Nanobody against a Sel1 repeat protein from Reyranella soli: what each side chain does at the interface

The target is a Sel1 repeat family protein from the bacterium Reyranella soli, and the stretch used here may be only one domain of it. Sel1 repeats are short helical repeats that often serve as surfaces for protein-protein contacts. The binder is a nanobody, a single antibody domain that usually grips its target with three loops, CDR1, CDR2 and CDR3. Residues are numbered straight along each chain as shown, not by an antibody scheme.

Target sequence: MGADRGDPACQSMLGLLYFRGQGVPQDYVLAHKWLNLAASAAEPDAVGWRDQIASMMTSQQIAEAQRLARDWKPK
Starting nanobody: QVQLVESGGGLVQPGGSLRLSCAASGFTFSEYVMNWYRQVPGQGLEWVTSILPGGSTYYADSVKGRFTVSRDNPKSTVSLQMNSLKPEDTGVYYCMAWRLLPLSPDHWGQGTQVTVSS

Folding the sequences together gives this model.
Amino acid sequence: MGADRGDPACQSMLGLLYFRGQGVPQDYVLAHKWLNLAASAAEPDAVGWRDQIASMMTSQQIAEAQRLARDWKPK
Amino acid sequence: QVQLVESGGGLVQPGGSLRLSCAASGFTFSEYVMNWYRQVPGQGLEWVTSILPGGSTYYADSVKGRFTVSRDNPKSTVSLQMNSLKPEDTGVYYCMAWRLLPLSPDHWGQGTQVTVSS
């Protein structure tokens, strides 16, 4: 569970899994959250992926995803 | 034309191994997330594993530690090594490719049958 420990590659992967609903229920808010965290850790592809997913979200969904990323703490 | 062709399925006893392969053509393979799904009799389509363009992998809990996905970008292939097979792994295994940026449609193979039976 590298995403919960701050591993950017694991965070990007979890974001993509939430985008697709692969192994988890599909959730664009959580997808954006995890890609945003990966992006803040300088994972190169994460910014582009986050922004692509954001183009499919409402401003309220983006604000919630941004709040979840801000409140997240590594385990 | 996009094509994904799975191979390597068959009949195997519990505890056995199989290696599946998926040959891809018609798109820039290195840009795509490659995925394995399976359709288990009496159940819906189940995600098994994904491998990202950069090589990072993720597995469903039911297969973690037994299955290993890999990709060979120069040969445009993705492989699934399946060890310690169980009867519940029986199903049709599908290769699937998608890319987020720019977003692609989902591309599916026709599947290969895996049967785990004593």

In its modeled pose, the starting nanobody lay across a mostly greasy patch of target helices. CDR2 supplied Leu52, which packed against the target's Met13, Leu16 and Trp49, and Tyr58, which also met Met13. CDR3 did much of the rest. Trp98 covered the target's Leu16, Phe19 and Arg20, Leu100 sat against Phe19, Trp49, Gln52 and Ile53, Leu101 touched Gly48 and Gln52, and Leu103 reached Phe19 and Met56. Two polar features framed this core: Asp106 formed a salt bridge with the target's Arg20, and the binder's Asn35 and Tyr37 hydrogen-bonded to its Gln22. Every pose and every effect on binding described here was computed from modeled structures, and none has been tested at the bench.

Trial 1 combined p.Ser56Ile in CDR2 with p.Leu101Phe in CDR3. Predicted affinity was lower, so neither swap was kept. Ser56 had only grazed the target's Ala9, whereas Leu101 had packed on Gly48 and Gln52. The model could not place either new side chain reliably. Phenylalanine is bulkier than leucine and may have suited the space by Gly48 poorly, though the pair was never separated.

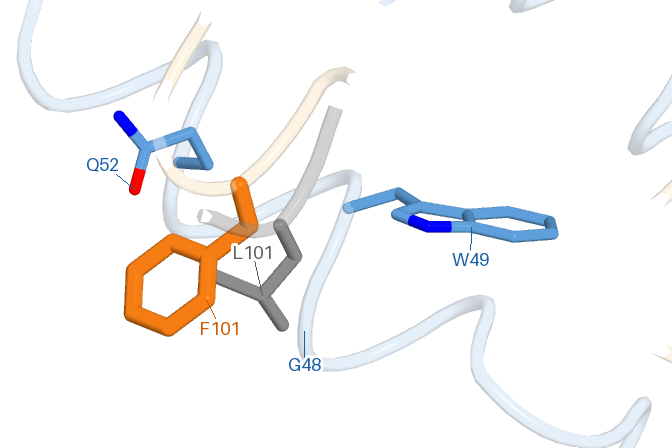
Close-up of p.Leu101Phe, with the old side chain gray, the new one orange and the target's Gly48, Trp49 and Gln52 blue. Dashes in these pictures mark polar contacts in a single prediction; the description keeps to bonds found in a majority of the models.

Trial 2 made two CDR3 swaps in the starting design, p.Leu100Asn and p.Asp106Ala. The result was inferior by the score, and the start remained the current lead. Leu100 had been buried against the target's Phe19, Trp49, Gln52 and Ile53, while Asp106 had paired with Arg20. No dependable position was found for the replacements. A likely reason is that asparagine is too polar for greasy surroundings and alanine has no charge to offer Arg20; which loss mattered more can't be told.

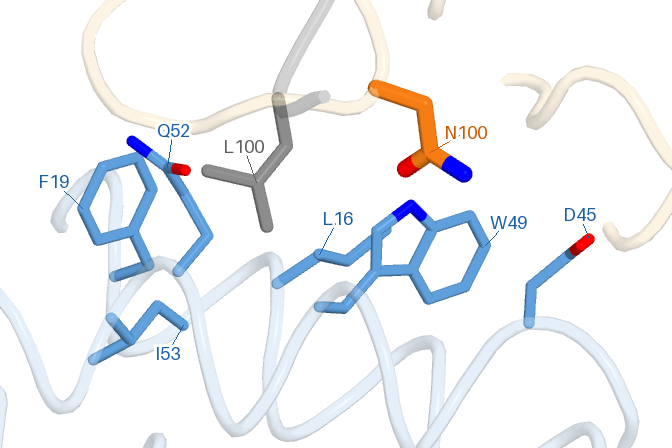
Close-up of p.Leu100Asn laid onto the earlier design's pose, near the target's Phe19, Trp49, Gln52 and Ile53.

Trial 3 paired p.Ser56Gly with p.Leu100Tyr. This version was less likely to bind, by the model, and was dropped. Ser56 had made only a light touch on the target's Ala9, so more was at stake at Leu100, with its four packing partners. Neither new residue could be placed with confidence. Tyrosine is larger than leucine and carries a polar hydroxyl, either of which may have been unwelcome there.

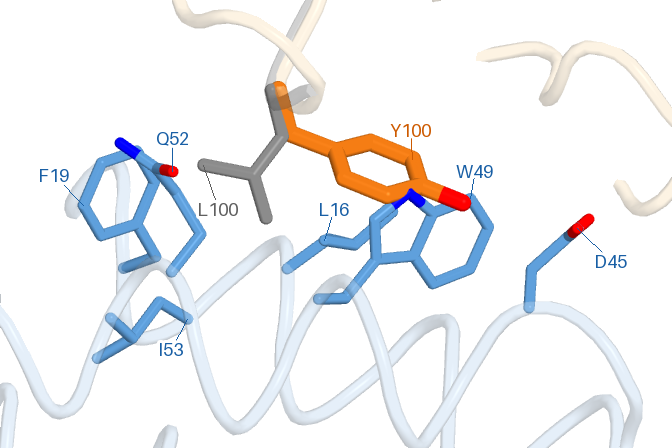
Close-up of p.Leu100Tyr laid onto the earlier design's pose, near the target's Phe19, Trp49, Gln52 and Ile53.

Trial 4 brought together p.Val33Ile in CDR1 and p.Leu100Ile in CDR3. Predicted affinity was much higher, and this design became the current lead with both swaps carried forward. Residue 33 grazed the target's Leu16 before and after. Ile100 kept Trp49 and Ile53 but gave up Phe19 and Gln52. Nearby, Leu101 gained Trp49 and lost Gln52, while Leu52 and Trp98 both let go of Leu16. With fewer contacts overall, the list doesn't explain so large a gain. It shows only that isoleucine, as greasy as leucine but differently branched, was tolerated at 100 in this pairing.

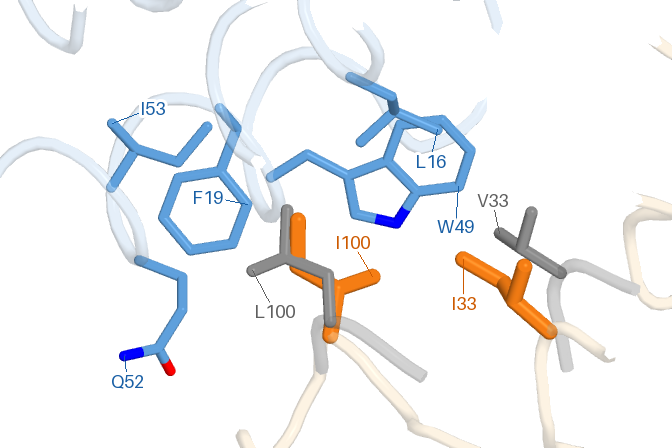
Close-up of p.Leu100Ile and p.Val33Ile, with the target's Leu16, Phe19, Trp49, Gln52 and Ile53.

Trial 5 put two aromatic rings into CDR2 of that lead, p.Leu52Phe and p.Tyr58Phe. The pair was expected to hurt binding badly, and the lead stood. Yet the contacts grew. Leu52 had touched only the target's Met13, while Phe52 spread over Ser12, Met13, Leu16 and Trp49. Tyr58 had also touched Met13, and Phe58 added Ala9 and Cys10. Ile100 picked up Leu16, and Trp47 lost Leu17. Nothing in these contacts accounts for the drop, a reminder that more packing doesn't guarantee a better prediction.

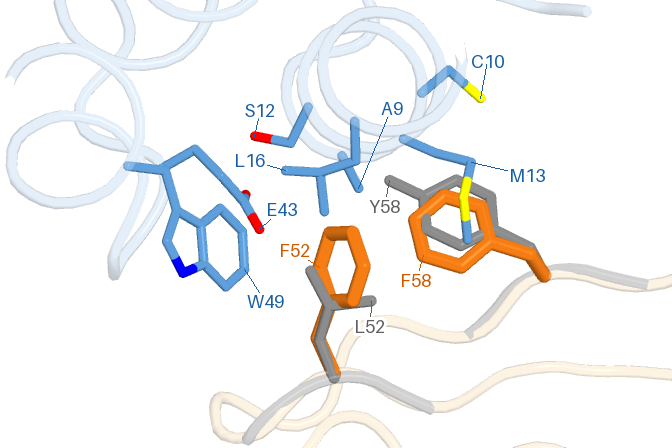
Close-up of p.Leu52Phe and p.Tyr58Phe, with the old binder laid onto the new pose beside the target's Ala9, Cys10, Ser12, Met13, Leu16 and Trp49.

Trial 6 tested p.Leu52Phe with p.Gly54Ser, both in CDR2. By the score it was far inferior to the current lead, and both swaps were discarded. Leu52 had packed on the target's Met13, and Gly54 had no steady partner. The variant's pose was too uncertain to show what Phe52 or Ser54 did, so the cause stays open.

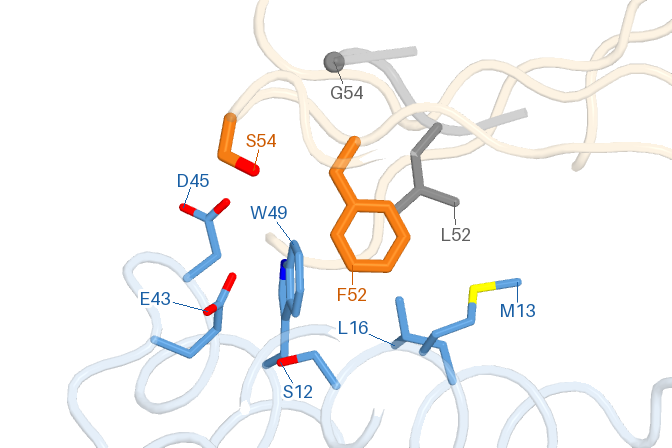
Close-up of p.Leu52Phe and p.Gly54Ser, with the target's Ser12, Met13, Leu16, Asp45 and Trp49.

Trial 7 swapped p.Ile33Leu and p.Leu101Gly. Predicted affinity fell sharply, and the lead from trial 4 was retained. Ile33 had merely brushed the target's Leu16, but Leu101 had packed on Gly48 and Trp49. Neither replacement settled into a trustworthy position. Glycine has no side chain to cover Trp49, which probably contributed, although p.Ile33Leu came along with it.

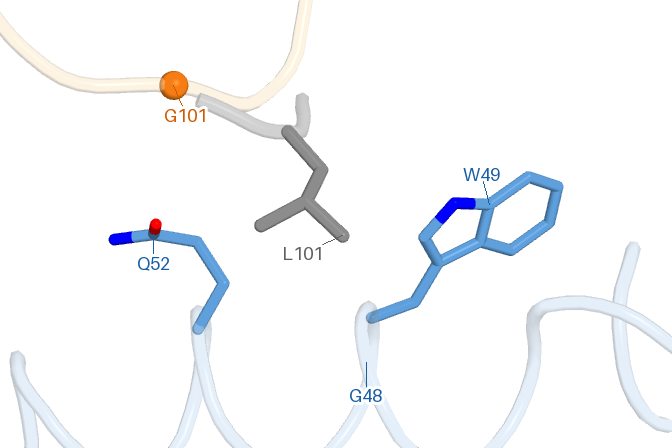
Close-up of p.Leu101Gly laid onto the earlier design's pose, near the target's Gly48, Trp49 and Gln52.

Trial 8 joined p.Leu52Phe to p.Leu101Val. The model rated this much less likely to bind, and neither swap went forward. Before the change, Leu52 had sat on the target's Met13 and Leu101 on Gly48 and Trp49; afterward neither position could be read reliably. Valine is smaller than leucine but still greasy, so its chemistry gives no clear reason for the fall, and the trial can't say which swap was to blame.

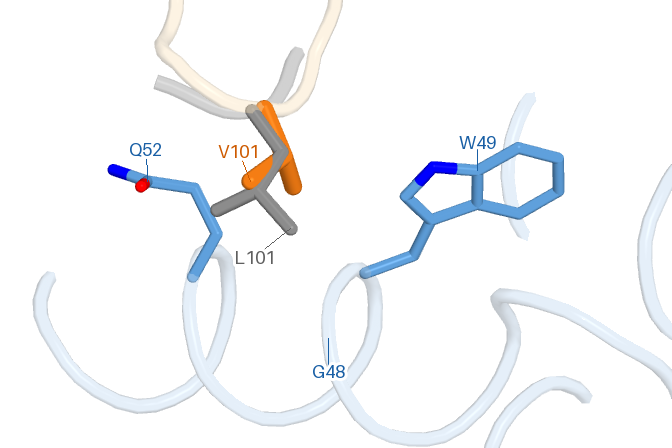
Close-up of p.Leu101Val, with the target's Gly48, Trp49 and Gln52.

Trial 9 introduced two charges, p.Tyr58Arg in CDR2 and p.Ile100Glu in CDR3. It was expected to hurt severely, and the current lead didn't change. Tyr58 had packed on the target's Met13, and Ile100 on Trp49 and Ile53. The new side chains had no dependable placement. The plausible reading is that both positions face nonpolar side chains, where a charge gains little and loses its water.

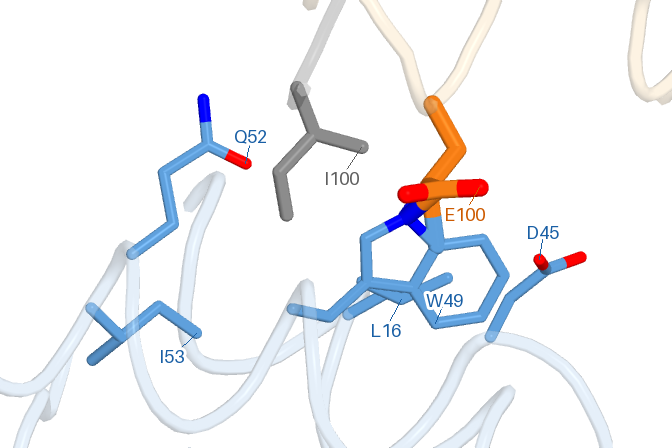
Close-up of p.Ile100Glu, with the target's Leu16, Trp49, Gln52 and Ile53.

Trial 10 combined p.Leu101Ile with p.Asp106Trp. Predicted affinity was far lower, so the lead kept Leu101 and Asp106. Leu101 had been packing on the target's Gly48 and Trp49, and Asp106 had held its salt bridge with Arg20. The model wasn't sure of either replacement's position. Isoleucine is a mild change, whereas tryptophan removes the negative charge facing Arg20. That makes the second swap the likelier culprit, but this is an inference.

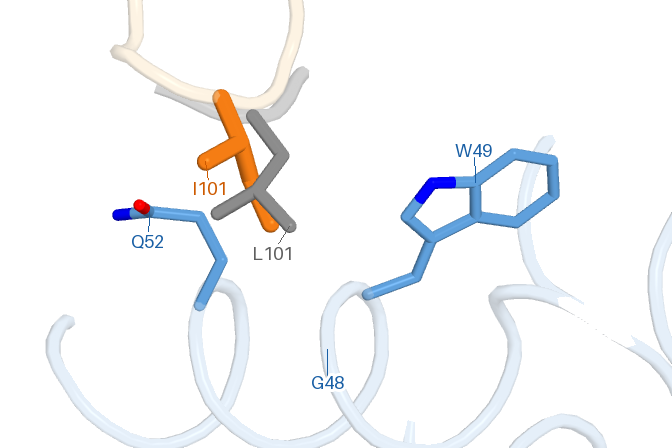
Close-up of p.Leu101Ile laid onto the earlier design's pose, near the target's Gly48, Trp49 and Gln52.

Trial 11 changed three residues, p.Tyr58Phe, p.Leu103Tyr and p.Asp106Ala. The triple variant was much inferior by the score and was set aside. In the lead, Tyr58 packed on the target's Met13, Leu103 on Phe19, Gln52 and Met56, and Asp106 paired with Arg20. None of the three new side chains was confidently placed. Losing the charge opposite Arg20 may well have cost something, but the other two swaps can't be cleared.

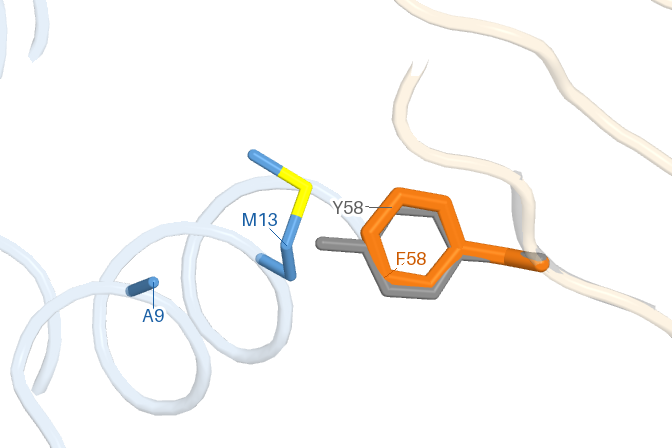
Close-up of p.Tyr58Phe laid onto the earlier design's pose, near the target's Ala9 and Met13.

Trial 12 joined p.Leu52Phe and p.Tyr58Phe with p.Trp98Phe in CDR3. The trio was expected to help, and all three swaps entered the current lead. Phe52 covered the target's Ser12, Met13, Leu16 and Trp49, and Phe58 covered Ala9, Cys10 and Met13, just as in trial 5. Phe98 kept Arg20 but lost the Phe19 contact that Trp98 had made. Ile33 and Pro53 now packed on Trp49, while Asn35 lost its hydrogen bond to Gln22. Since trial 5 had the first two swaps alone, p.Trp98Phe made the difference in this setting. The smaller ring perhaps sits more easily with the new phenylalanines, though the contacts don't prove it.

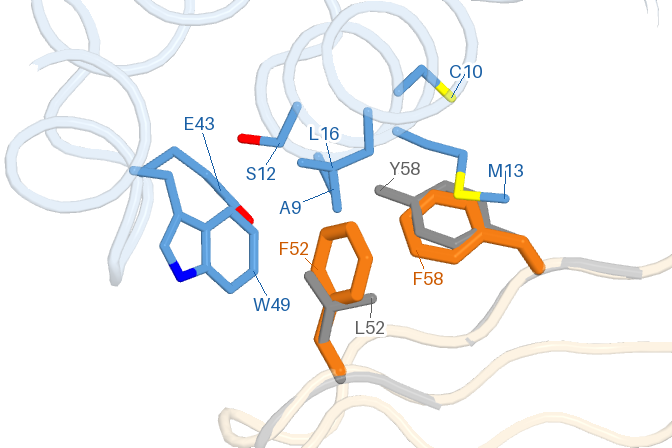
Close-up of p.Leu52Phe and p.Tyr58Phe, with the old binder laid onto the new pose beside the target's Ala9, Cys10, Ser12, Met13, Leu16 and Trp49.

Trial 13 tried p.Ser56Gly and p.Phe98Val. Binding was predicted to be much weaker, and the lead from trial 12 held. Phe98 had packed on the target's Arg20, which Val98 only skimmed. Residue 56 touched the target lightly in both versions. Asn35 regained its hydrogen bond to Gln22, but Ile33 lost Trp49 and Phe52 lost Ser12. Valine is smaller and has no aromatic face to lay against Arg20, which may be part of the reason.

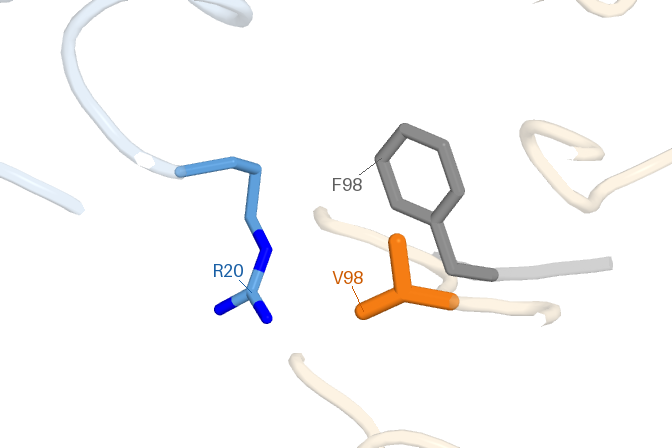
Close-up of p.Phe98Val, with the target's Arg20.

Trial 14 paired p.Pro53Asn with p.Phe98Pro. The model considered it far less likely to bind, and both swaps were rejected. Pro53 had packed on the target's Trp49 and Phe98 on Arg20, and neither new residue took up a reliable position. Polar asparagine is probably a poorer neighbor for Trp49, and proline lacks the aromatic ring of phenylalanine. The two effects remain entangled.

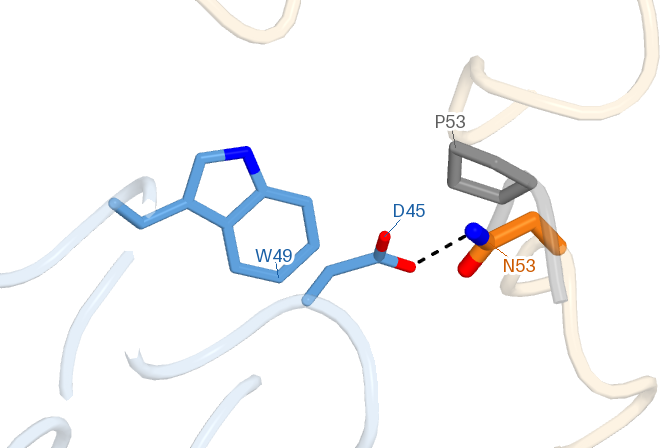
Close-up of p.Pro53Asn, with the target's Asp45 and Trp49.

Trial 15 changed p.Phe58Thr and p.Phe98Glu. Predicted affinity dropped heavily, and the lead was unchanged. Glu98 did form a salt bridge with the target's Arg20, where Phe98 had packed. Thr58, however, kept Ala9 and Cys10 but lost Met13. Elsewhere, Tyr37 lost its hydrogen bond to Gln22, Phe52 lost Leu16 and Ile100 lost Trp49, while the backbone of Gly54 gained a hydrogen bond to Asp45. The new ion pair evidently didn't make up for the rest, perhaps because so much greasy contact went with it.

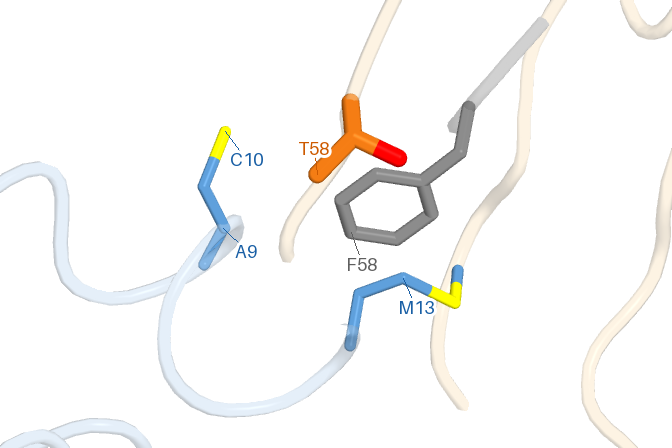
Close-up of p.Phe58Thr, with the target's Ala9, Cys10 and Met13.

Trial 16 put p.Gly54Ser together with p.Leu101Val. The combination was superior by the score, and both swaps joined the current lead. Gly54 had only brushed the target's Asp45, whereas Ser54 packed on Pro44, plausibly because serine has a side chain to reach with. Val101 kept Gly48 and Gln52 and added Trp49. Each swap had earlier appeared in a losing pair with p.Leu52Phe, before p.Trp98Phe was present, so context seems to matter. How the gain divides between them is unknown.

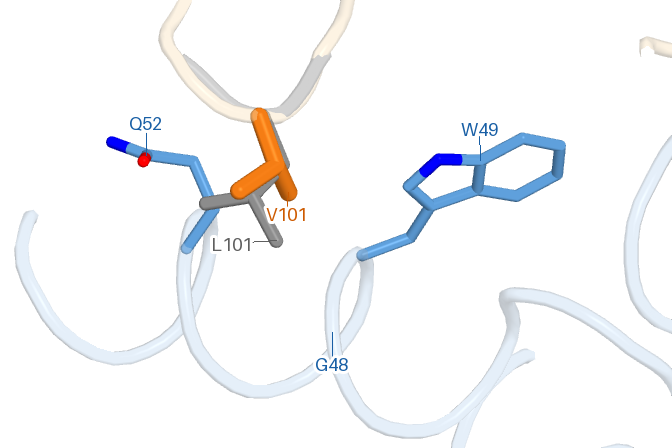
Close-up of p.Leu101Val, with the target's Gly48, Trp49 and Gln52.

Trial 17 made p.Phe58Arg and p.Asp106Gln. It was expected to hurt binding greatly, and neither swap was adopted. Phe58 had packed on the target's Ala9, Cys10 and Met13, and Asp106 had bridged to Arg20. The model placed neither replacement with confidence. Arginine brings a charge to a mostly nonpolar spot, and glutamine, though polar, has no charge to pair with Arg20; either could explain the loss.

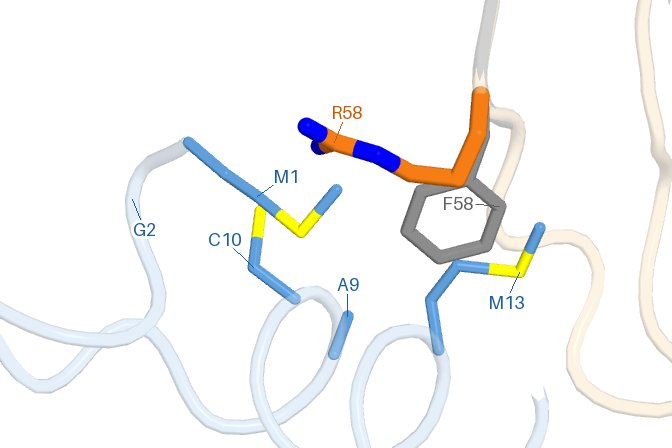
Close-up of p.Phe58Arg laid onto the earlier design's pose, near the target's Ala9, Cys10 and Met13.

The best design overall was therefore the one from trial 16. It carries p.Val33Ile, p.Leu52Phe, p.Gly54Ser, p.Tyr58Phe, p.Trp98Phe, p.Leu100Ile and p.Leu101Val, and its predicted affinity was much higher than that of the start.

Final nanobody: QVQLVESGGGLVQPGGSLRLSCAASGFTFSEYIMNWYRQVPGQGLEWVTSIFPSGSTFYADSVKGRFTVSRDNPKSTVSLQMNSLKPEDTGVYYCMAFRIVPLSPDHWGQGTQVTVSS

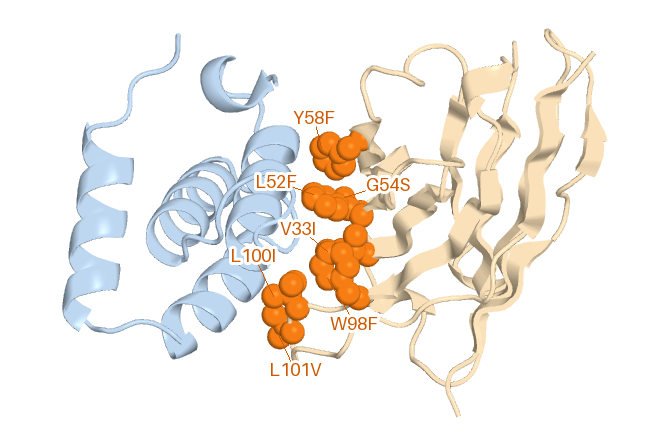
The whole final complex, with the target pale blue, the binder pale orange and the side chains that differ from the start shown as orange spheres.

What the predictions favor for this target is a greasy, well-fitted center with a negative charge at its edge. In CDR2, phenylalanine at 52 and 58 covers the target's helical patch from Ala9 to Leu16, with Phe52 also reaching Trp49. That pair scored well only once residue 98 was phenylalanine too. Arginine at 58 was in a losing design both times, and threonine once, so a nonpolar aromatic looks safest there. Pro53 rests on Trp49, and the one design with asparagine in its place fared badly. Ser54 adds a contact with Pro44, but its own worth was not isolated.

In CDR3, position 100 wants a medium-sized greasy side chain against Leu16, Phe19, Trp49 and Gln52. Isoleucine served, while every design with asparagine, tyrosine or glutamate there lost. Position 101, beside Gly48, Trp49 and Gln52, seems to suit a compact greasy residue such as valine; designs with phenylalanine or glycine did worse. At 98, phenylalanine against Arg20 was favored over valine, proline and even glutamate with its salt bridge, though each came with a second swap. Leu103 packs on Phe19 and is best left alone on present evidence.

Asp106 should stay. Every design that replaced it, with alanine, tryptophan or glutamine, lost the negative charge facing Arg20 and was predicted to bind less well, always in company with other swaps. The things to avoid are charged or strongly polar groups over the greasy center, removal of that aspartate, and judging a swap by its contact count alone, since trial 5 gained contacts and still fell far behind.